An arginine stands beside a patch of leucines on the target, a SigE family RNA polymerase sigma factor from Actinomycetes, offering a binder both a positive charge and a long aliphatic stem to lie against.

Target sequence: MRLKKETVDLSFEDFARSVQPRLRRTAFVLSGDWHLAEDLTQTCLAKVFAAWGRVSRMESPDAYARRVLYRSFVDETRRSRWREWLGASAEVPERPSAESDPVLRMTLVQALGQLSAGRRAVLVLRFWEDLSVDQTAEVLGCTAGTVKSQTARGLSSMRRLLGGTALEEASAHGAGARGRWEW

Starting design, a 73-residue minibinder with three helices: PLDDFDEDDEAELISFFAMIYYESLSDDDDDDDDDERAERIARTLRLLYALSGGNPSLYRLARRRFMRAVRRR

The two are predicted to dock like this:
């Protein structure tokens, strides 16, 4: 839903315009699918709009919106509506092409999508949002120990899913070729 | 809808995966010393260059984001 900027709520419209691009990208990284990402983003903004009177007075409305996004993602994955869709593939991806960065990046997004929703959310919060273990635990409503164990398991799974792939070959190739690097 | 990843957005995505790779290289029971950390950074920068597809502008943007993230940890 979009507000008219002239008379009703210019603050929310300006806020939504400023945060929507990053919310959409984060939703895509979380879901691996632009259709789901759009749905999640719209749900998030609708919730922020419904609470705007309170949210606009917060220290960081941006942080609130991001928390709503992650909470909505976790909630939707627990509901049957999303659980079946997000869990559709259990197969290891085929080896990516050795050609270009767009194919390699999509392979990484697909590998992330092989993780459980919880592990995926933990990795995105820890490394996309750069949150601490404690901050991540607060957002997800779990313990710091759970965040630590899910981080370790998520990192191990990502390494295994990408083992023997162009990712490992690209890393090893740079080292073995003695190619020039820019720092 | 203008949902494309521009070059800054691609750099952010590449930096995110670089951080995952960097963290995956640590042992659970190791304390980093300067040499171990430098080796992990160097290996990760090689990957980051590959992920950038040889694009110097994208590589520099992603490297800057990655190095900021490493310093914060």
């Amino acid at each position: 839903m979009r507000l008219k900027k002239e008379t009703v709520d210019l603050s929310f419209e300006d806020f939504a315009r400023s945060v929507q691009p990053r919310l959409r990208r984060t939703a895509f990284v979380l879901s691996g699918d632009w259709h789901l990402a759009e749905d999640l983003t719209q749900t998030c903004l609708a919730k922020v709009f419904a609470a705007w009177g309170r949210v606009s007075r917060m220290e960081s409305p941006d942080a609130y919106a991001r928390r709503v996004l992650y909470r909505s993602f976790v909630d939707e994955t627990r509901r049957s509506r999303w659980r079946e869709w997000l869990g559709a593939s259990a197969e290891v991806p085929e080896r990516p092409s050795a050609e270009s960065d767009p194919v390699l990046r999509m392979t990484l997004v697909q590998a992330l999508g092989q993780l459980s929703a919880g592990r995926r959310a933990v990795l995105v919060l820890r490394f996309w949002e750069d949150l601490s273990v404690d901050q991540t635990a607060e957002v997800l409503g779990c313990t710091a120990g759970t965040v630590k164990s899910q981080t370790a398991r998520g990192l191990s799974s990502m390494r295994r899913l990408l083992g023997g792939t162009a990712l490992e070959e690209a890393s090893a190739h740079g080292a073995g070729a003695r190619g020039r690097w820019e720092w | 809808p203008l949902d494309d990843f521009d070059e800054d957005d691609e750099a952010e995505l590449i930096s995110f995966f670089a951080m995952i790779y960097y963290e995956s290289l640590s042992d659970d029971d190791d304390d980093d010393d300067d040499d171990e950390r430098a080796e992990r950074i160097a290996r990760t920068l090689r990957l980051l260059y590959a992920l950038s597809g040889g694009n110097p502008s994208l590589y520099r943007l992603a490297r800057r984001r990655f190095m900021r993230a490493v310093r914060r940890r």

All structures and binding effects described here are computed, and none has been measured in a laboratory. In the starting model, the binder's first helix lays Phe16, Phe17 and Ile20 on a hydrophobic surface that includes target Leu108, Phe127 and Met158, while binder Glu10 pairs with that arginine, Arg105. Each trial edits the best design so far, called the parent, and is compared with it. Edits always refer to the binder.

## Trial 1: positions 25, 43 and 47

Leu25Met/Arg43Glu/Leu47Met leaves predicted binding essentially unchanged and is not kept. Glu43 removes a positive charge from near target Arg159 but finds no steady partner, and Met25 loses the leucine's faint contact with that arginine. Met47 rests on target Leu167 as the leucine did. Any relief of repulsion may be offset by binder Ile20 losing target Leu155.

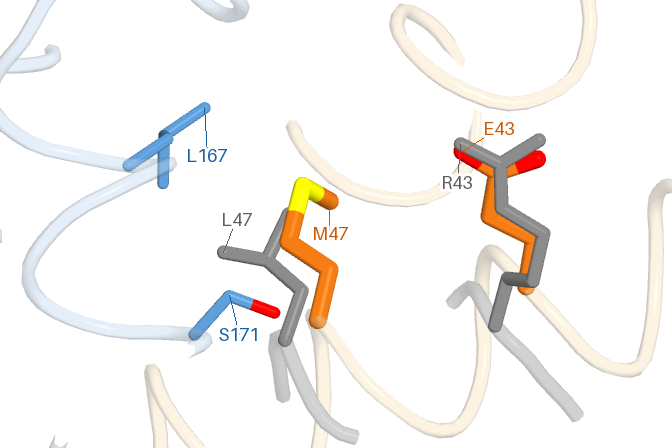
Leu47Met and Arg43Glu near target Leu167 and Ser171, with old side chains in gray, new ones in orange and target residues in blue. These views use one predicted model apiece and draw its polar contacts as dashes; the description keeps to bonds found in a majority of the models.

## Trial 2: positions 12 and 20

Glu12Gln/Ile20Phe is strongly disfavored by the calculation and is discarded. In the parent, Glu12 forms a salt bridge with target Arg22 and leans on Trp128, while Ile20 sits among target Phe127, Leu155 and Met158. The variant cannot be placed reliably on the target. A lost charge pair, a ring too large for its site, or both could be responsible.

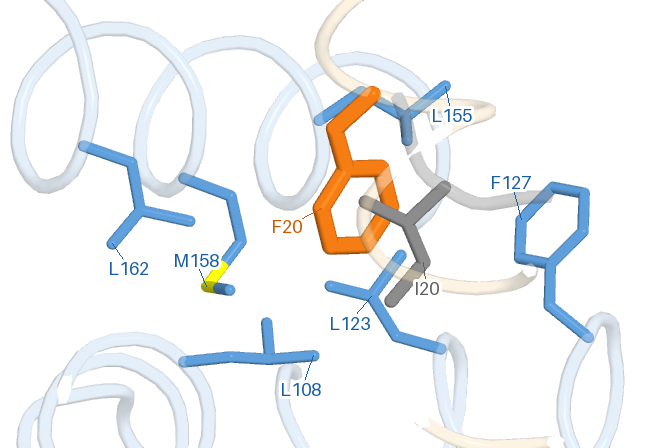
Ile20Phe among target Leu108, Leu123, Phe127, Leu155, Met158 and Leu162.

## Trial 3: positions 4, 9 and 51

Asp4Gly/Asp9Gln/Leu51Ala is predicted to strengthen binding and becomes the parent. Gly4 grazes target Arg25 and Trp34, and Gln9 stays against Arg25 without the former salt bridge. Ala51 trades the leucine's packing against target Leu104 and Leu108 for a backbone hydrogen bond to Arg105. Binder Phe17 also reaches target Leu112, and binder Ile20 reaches target Leu123. A smaller residue at 51 may let the helices settle closer, although the edits are not tested separately.

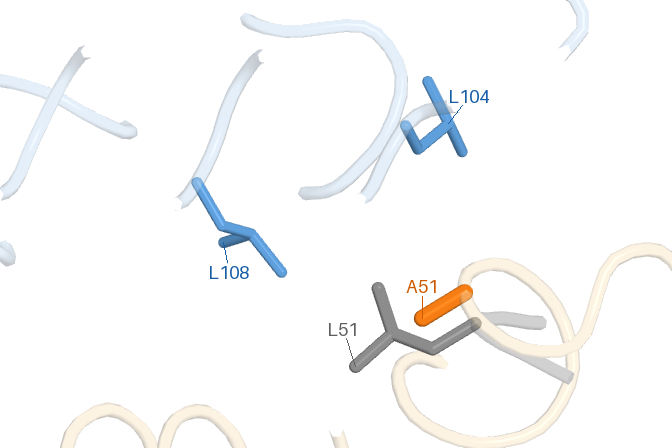
Leu51Ala beside target Leu104 and Leu108.

## Trial 4: positions 42 and 43

With Ala42Arg/Arg43Ala, predicted binding is improved, and both edits are carried forward. The exchange moves a positive charge one step along the second helix. Arg43 only brushes target Glu168 in the parent, and neither new residue holds a steady contact with the target, so the contacts do not explain the gain.

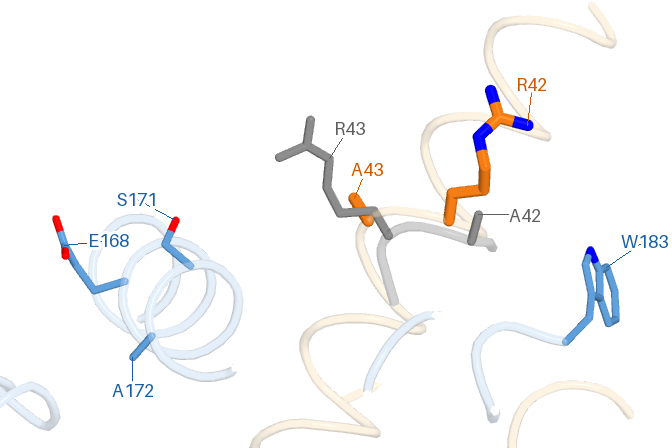
Arg43Ala and Ala42Arg with target Glu168, Ser171, Ala172 and Trp183.

## Trial 5: positions 9 and 49

Gln9Tyr/Tyr49Gln is predicted to weaken binding greatly and is dropped. Tyr9 still lies against target Arg25, but Gln49 gives up the tyrosine's contact with target Trp181. The binder shifts: its Phe5 moves from target Arg25 to Arg105, and its Leu2 and Ile14 lose target Met106 and Arg105, respectively. Added bulk at 9 or a missing ring at 49 could each unsettle the fit.

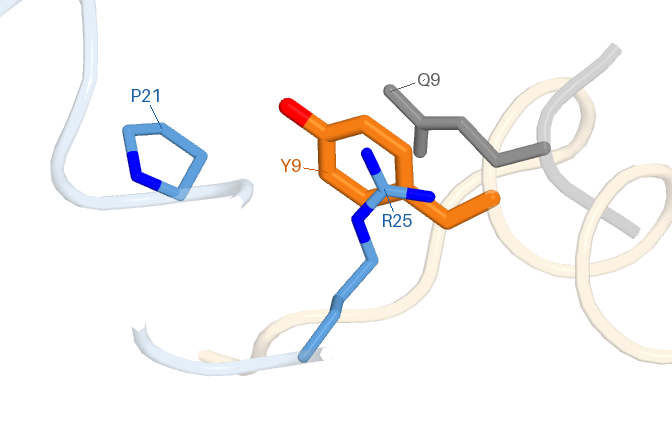
Gln9Tyr next to target Pro21 and Arg25.

## Trial 6: positions 1 and 58

Pro1Tyr/Leu58Glu is predicted to be harmful, and the parent stays. Tyr1 skims target Pro102, whereas the proline has no steady partner. Glu58 turns a marginal contact with target Arg105 into a salt bridge. These contacts do not account for the loss, but they show that an extra charge pair need not improve a design.

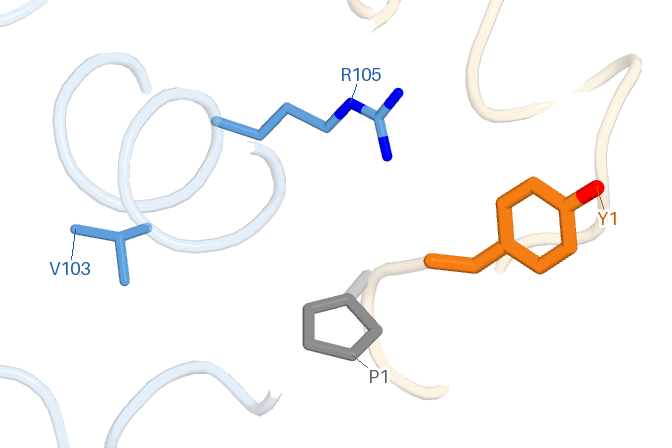
Pro1Tyr with target Val103 and Arg105.

## Trial 7: positions 10 and 18

Glu10Leu/Ala18Gly is predicted to be harmless but brings no clear gain and is not adopted. Leu10 replaces the salt bridge to target Arg105 with packing, and position 18 stays off the interface. Binder Ile14 loses Arg105, while binder Pro1 gains target Trp34 and Met106, and binder Met19 gains target Phe127. The salt bridge appears dispensable here, perhaps because the new contacts compensate.

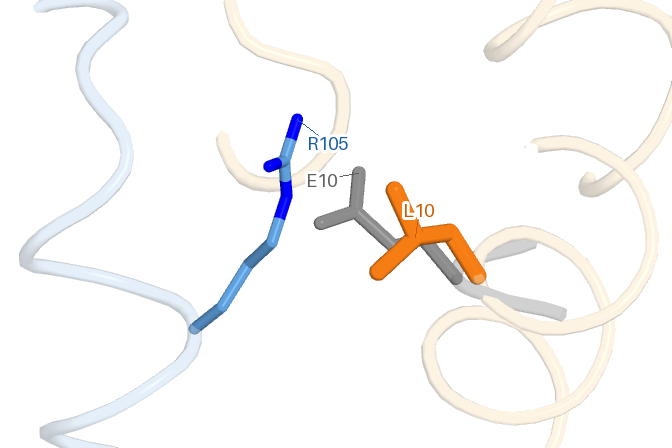
Glu10Leu beside target Arg105.

## Trial 8: positions 1 and 63

For Pro1Gly/Arg63Leu, predicted binding is reduced, and the edits are set aside. Arg63 lies against target Trp183 and hydrogen bonds to its backbone, and Leu63 does neither. Gly1 only grazes target Pro102, while binder Leu47 gains target Leu108. Losing the hold on Trp183 is a plausible cause, although trial 6 also replaces Pro1 and is also disfavored.

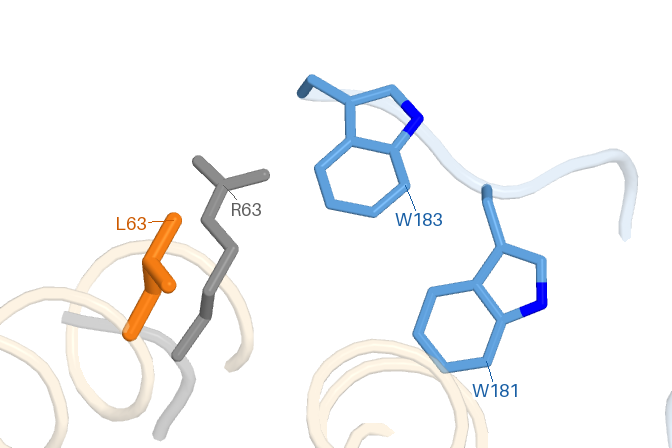
Arg63Leu near target Trp181 and Trp183.

## Trial 9: positions 17 and 52

The calculation strongly disfavors Phe17Ile/Ser52Thr, so the parent is retained. Phe17 spans target Leu108, Val109, Leu112 and Met158, and the smaller isoleucine no longer reaches Val109. Thr52, like the serine, hardly meets target Arg105. New contacts from binder Glu12 to target Arg25 and binder Phe16 to target Leu123 do not rescue the design. The broad ring probably fills this hydrophobic site better, though two new β-branched residues might also strain the helices.

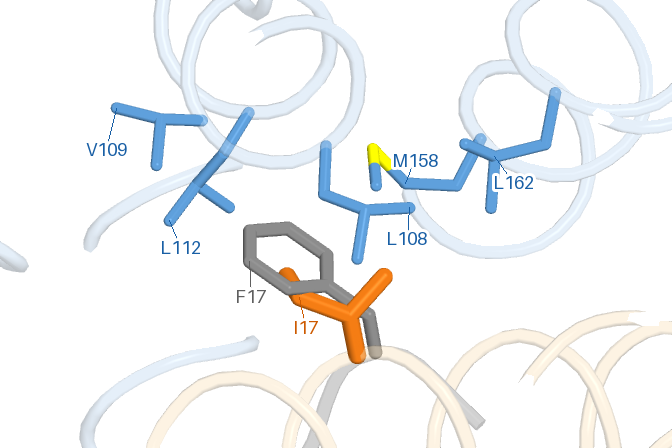
Phe17Ile among target Leu108, Val109, Leu112, Met158 and Leu162.

## Trial 10: positions 46 and 49

Arg46Pro/Tyr49Trp is favored by the calculation and becomes the parent. Arg46 has no steady contact, whereas Pro46 rests on target Trp181. Trp49 keeps the tyrosine's contact with Trp181 and extends to target His173. Proline rings often sit well on aromatic faces, and an indole offers more surface than a phenol, so both edits may contribute.

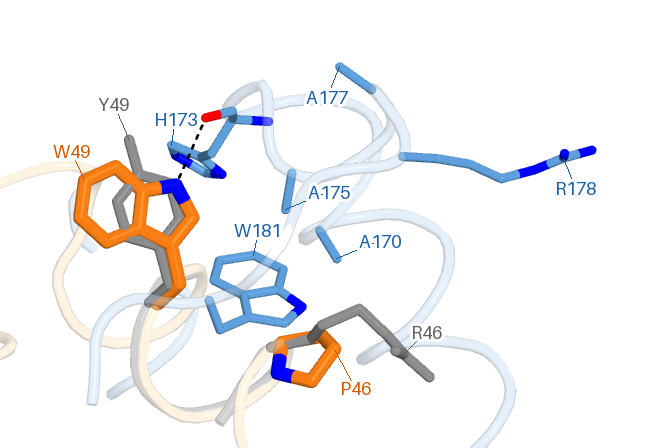
Tyr49Trp and Arg46Pro with target residues including Ala170, His173 and Trp181.

## Trial 11: positions 2, 10 and 46

Leu2Ile/Glu10Leu/Pro46Arg is predicted to weaken binding and is not kept. Ile2 retains target Met106 and adds Phe28 and Arg105. Leu10 gives up the salt bridge and scarcely reaches Arg105, which binder Ile14 also loses. Arg46 still meets target Trp181, but a flexible chain may fit it less well than proline's rigid ring.

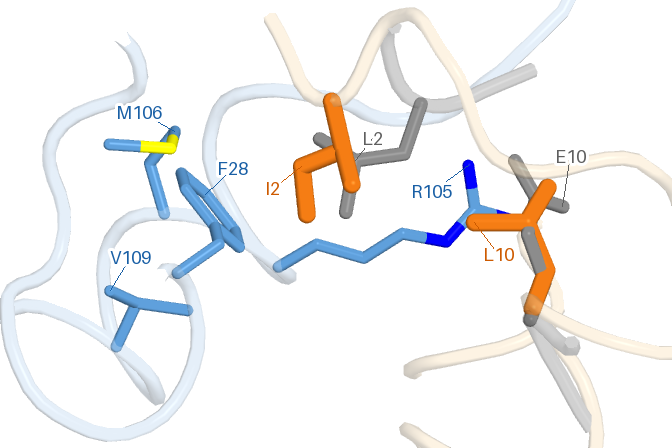
Leu2Ile and Glu10Leu with target Phe28, Arg105, Met106 and Val109.

## Trial 12: positions 32 and 41

After Asp32Glu/Ile41Val, predicted binding is about the same, and the parent stands. Loop position 32 has no steady target contact with either acid, and Val41 loses only a glancing contact with target Trp183. Binder Leu47 gains target Leu167 and binder Trp49 gains Trp183, without evident benefit. Conservative edits at these peripheral positions appear to be tolerated.

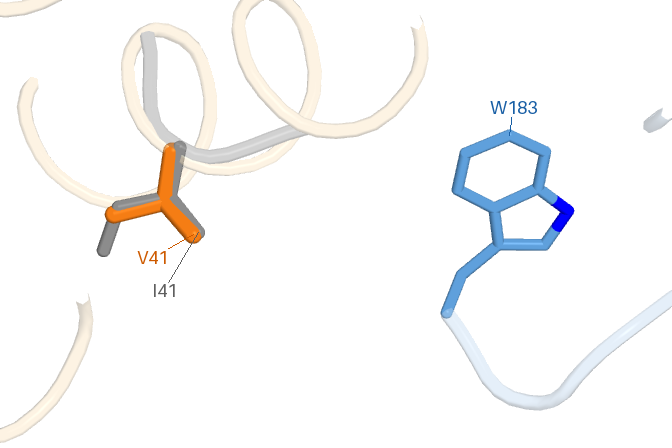
Ile41Val near target Trp183.

## Trial 13: positions 3 and 4

Asp3Phe/Gly4Trp is roughly neutral in the calculation and is not carried forward. The parent's residues only brush the target, whereas Phe3 lies against target Trp34, and Trp4 against target Arg24, Trp34 and Ala37. The added packing brings no predicted gain, possibly because ordering a terminal loop costs as much as the contacts return.

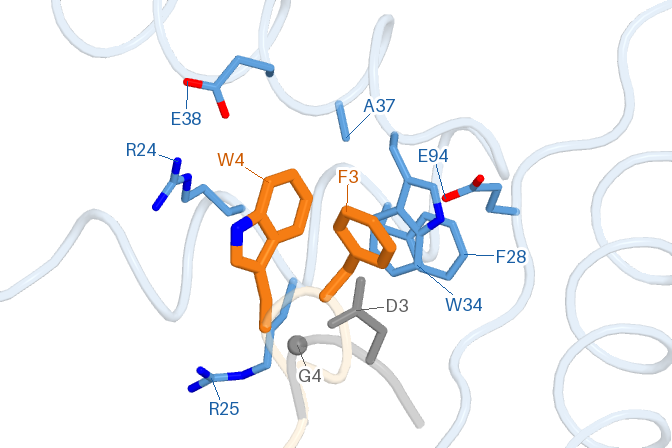
Gly4Trp and Asp3Phe with target residues including Arg24, Arg25, Trp34 and Ala37.

## Trial 14: positions 3 and 69

Asp3Pro/Ala69Leu makes no appreciable difference to predicted binding, so the parent remains. Pro3 turns a faint contact with target Trp34 into a backbone hydrogen bond. Leu69 reaches target Asp130, which the alanine does not, and binder Leu2 gains target Arg105. Leucine cannot pair with a charge, which may be why these last two contacts add little.

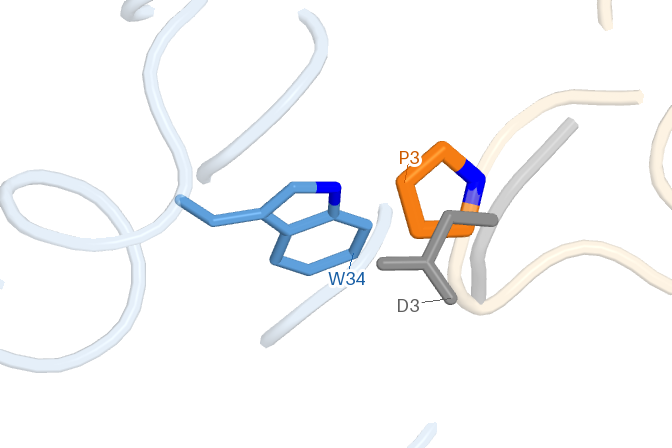
Asp3Pro beside target Trp34.

## Trial 15: positions 5, 41 and 73

Phe5Met/Ile41His/Arg73Pro is disfavored by the calculation and is discarded. Met5 keeps target Trp34 but loses the ring's contacts with Arg25 and Phe28, and binder Glu12 now pairs with Arg25. His41 loses a marginal contact with target Trp183. Pro73 forfeits a salt bridge to target Asp130, packing against Phe127 and a hydrogen bond to the Arg126 backbone. Losses at either end of the binder could outweigh any relief from the like charge of Arg126.

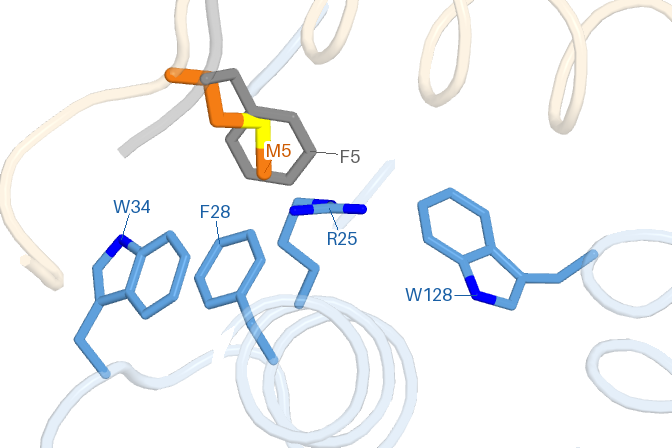
Phe5Met among target Arg25, Phe28, Trp34 and Trp128.

## Trial 16: positions 10 and 46

With Glu10Leu/Pro46Arg, predicted binding is reduced, and neither edit is kept. Leu10 lies against target Arg105 in place of the salt bridge, binder Ile14 again loses that arginine, and Arg46 stays on target Trp181. New contacts from binder Pro1 and Leu2 do not make up the difference. Because Glu10Leu is tolerated in trial 7, the loss of Pro46 is the likelier cause here and in trial 11, although trial 7 has a different parent and companion edit.

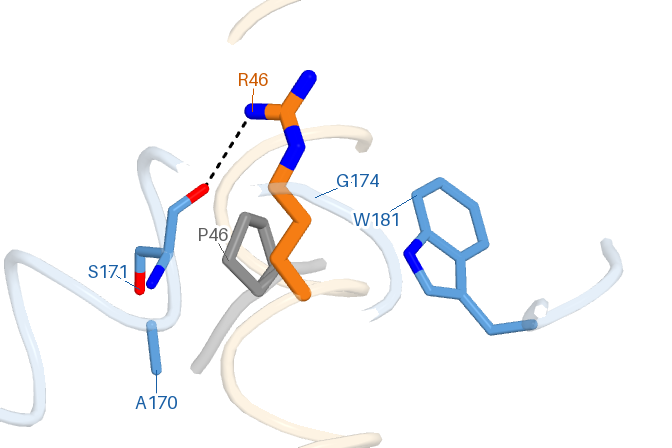
Pro46Arg near target Ala170, Ser171, Gly174 and Trp181.

## Trial 17: positions 51, 72 and 73

Ala51Gln/Arg72Asn/Arg73Asp is predicted to be very harmful and is dropped. Gln51 keeps the backbone hydrogen bond to target Arg105 and adds contact with Leu108. Asn72 and Asp73 have no steady partners, so both salt bridges to target Asp130 vanish, along with Arg73's contacts to Arg126 and Phe127. An acidic terminus probably suits Asp130 poorly, and renewed bulk at 51 may add to the cost.

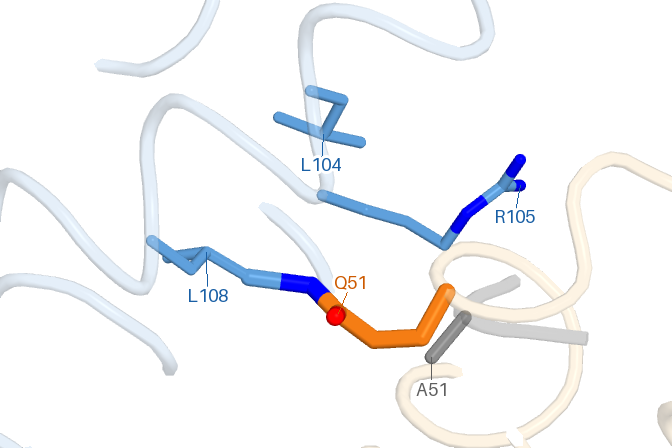
Ala51Gln beside target Leu104, Arg105 and Leu108.

## Trial 18: positions 17, 59 and 63

Phe17Ile/Tyr59Trp/Arg63Ile sharply reduces predicted binding and is not adopted. Ile17 keeps target Leu108 and gains Leu162 but loses Val109, Leu112 and Met158. Trp59, like the tyrosine, only skims target Trp181. Ile63 loses the hydrogen bond to the backbone of target Glu182 and most of the contact with Trp183. The result echoes trials 8 and 9, implicating both Phe17 and Arg63 without separating them.

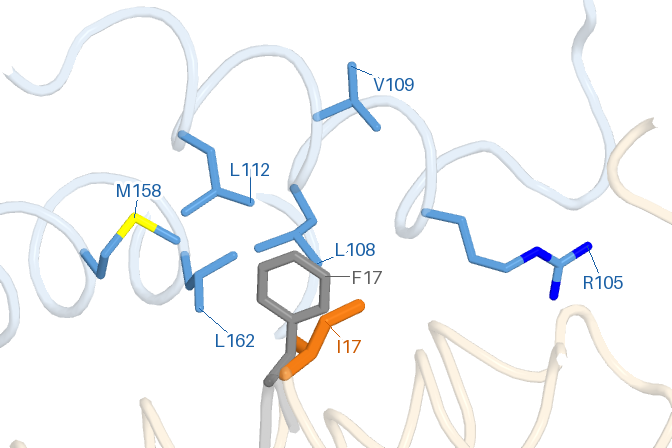
Phe17Ile with target Arg105, Leu108, Val109, Leu112, Met158 and Leu162.

## Final design and target preferences

The best design comes from trial 10 and is strongly favored over the start by the calculation. It carries Asp4Gly/Asp9Gln/Ala42Arg/Arg43Ala/Arg46Pro/Tyr49Trp/Leu51Ala, and its interface is predicted with confidence.

Final sequence: PLDGFDEDQEAELISFFAMIYYESLSDDDDDDDDDERAERIRATLPLLWAASGGNPSLYRLARRRFMRAVRRR

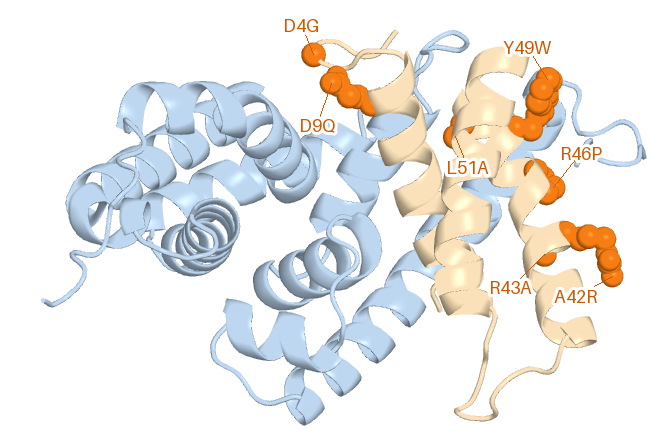
The final complex, with the target in pale blue, the binder in pale orange and side chains that differ from the start as orange spheres.

The predictions favor a hydrophobic face on the binder's first helix. Phe16, which is never edited, contacts target Val29, Leu112, Val124, Phe127 and Trp128. Beside it, the favored designs keep an aromatic ring at 17 against target Leu108, Val109, Leu112 and Met158, and an aliphatic side chain at 20. Flanking this core, binder Phe5 meets target Arg25, Phe28 and Trp34, and an acid at 12 pairs with target Arg22.

On the second helix, the predictions favor a small residue at 51, whose backbone bonds to target Arg105, and proline at 46 with tryptophan at 49 against target Trp181. Further along, they favor arginine at 63 for target Glu182 and Trp183, and at 72 and 73 for target Asp130.

Because every trial combines edits, these preferences are inferences. They argue against shrinking Phe17, combining a neutral residue at 12 with a ring at 20, removing the rings at 5, 46 or 49, and replacing those three arginines. Designs that replace Pro1 are also disfavored, for no clear structural reason, while extra contacts at 3, 4 and 69 bring no predicted benefit.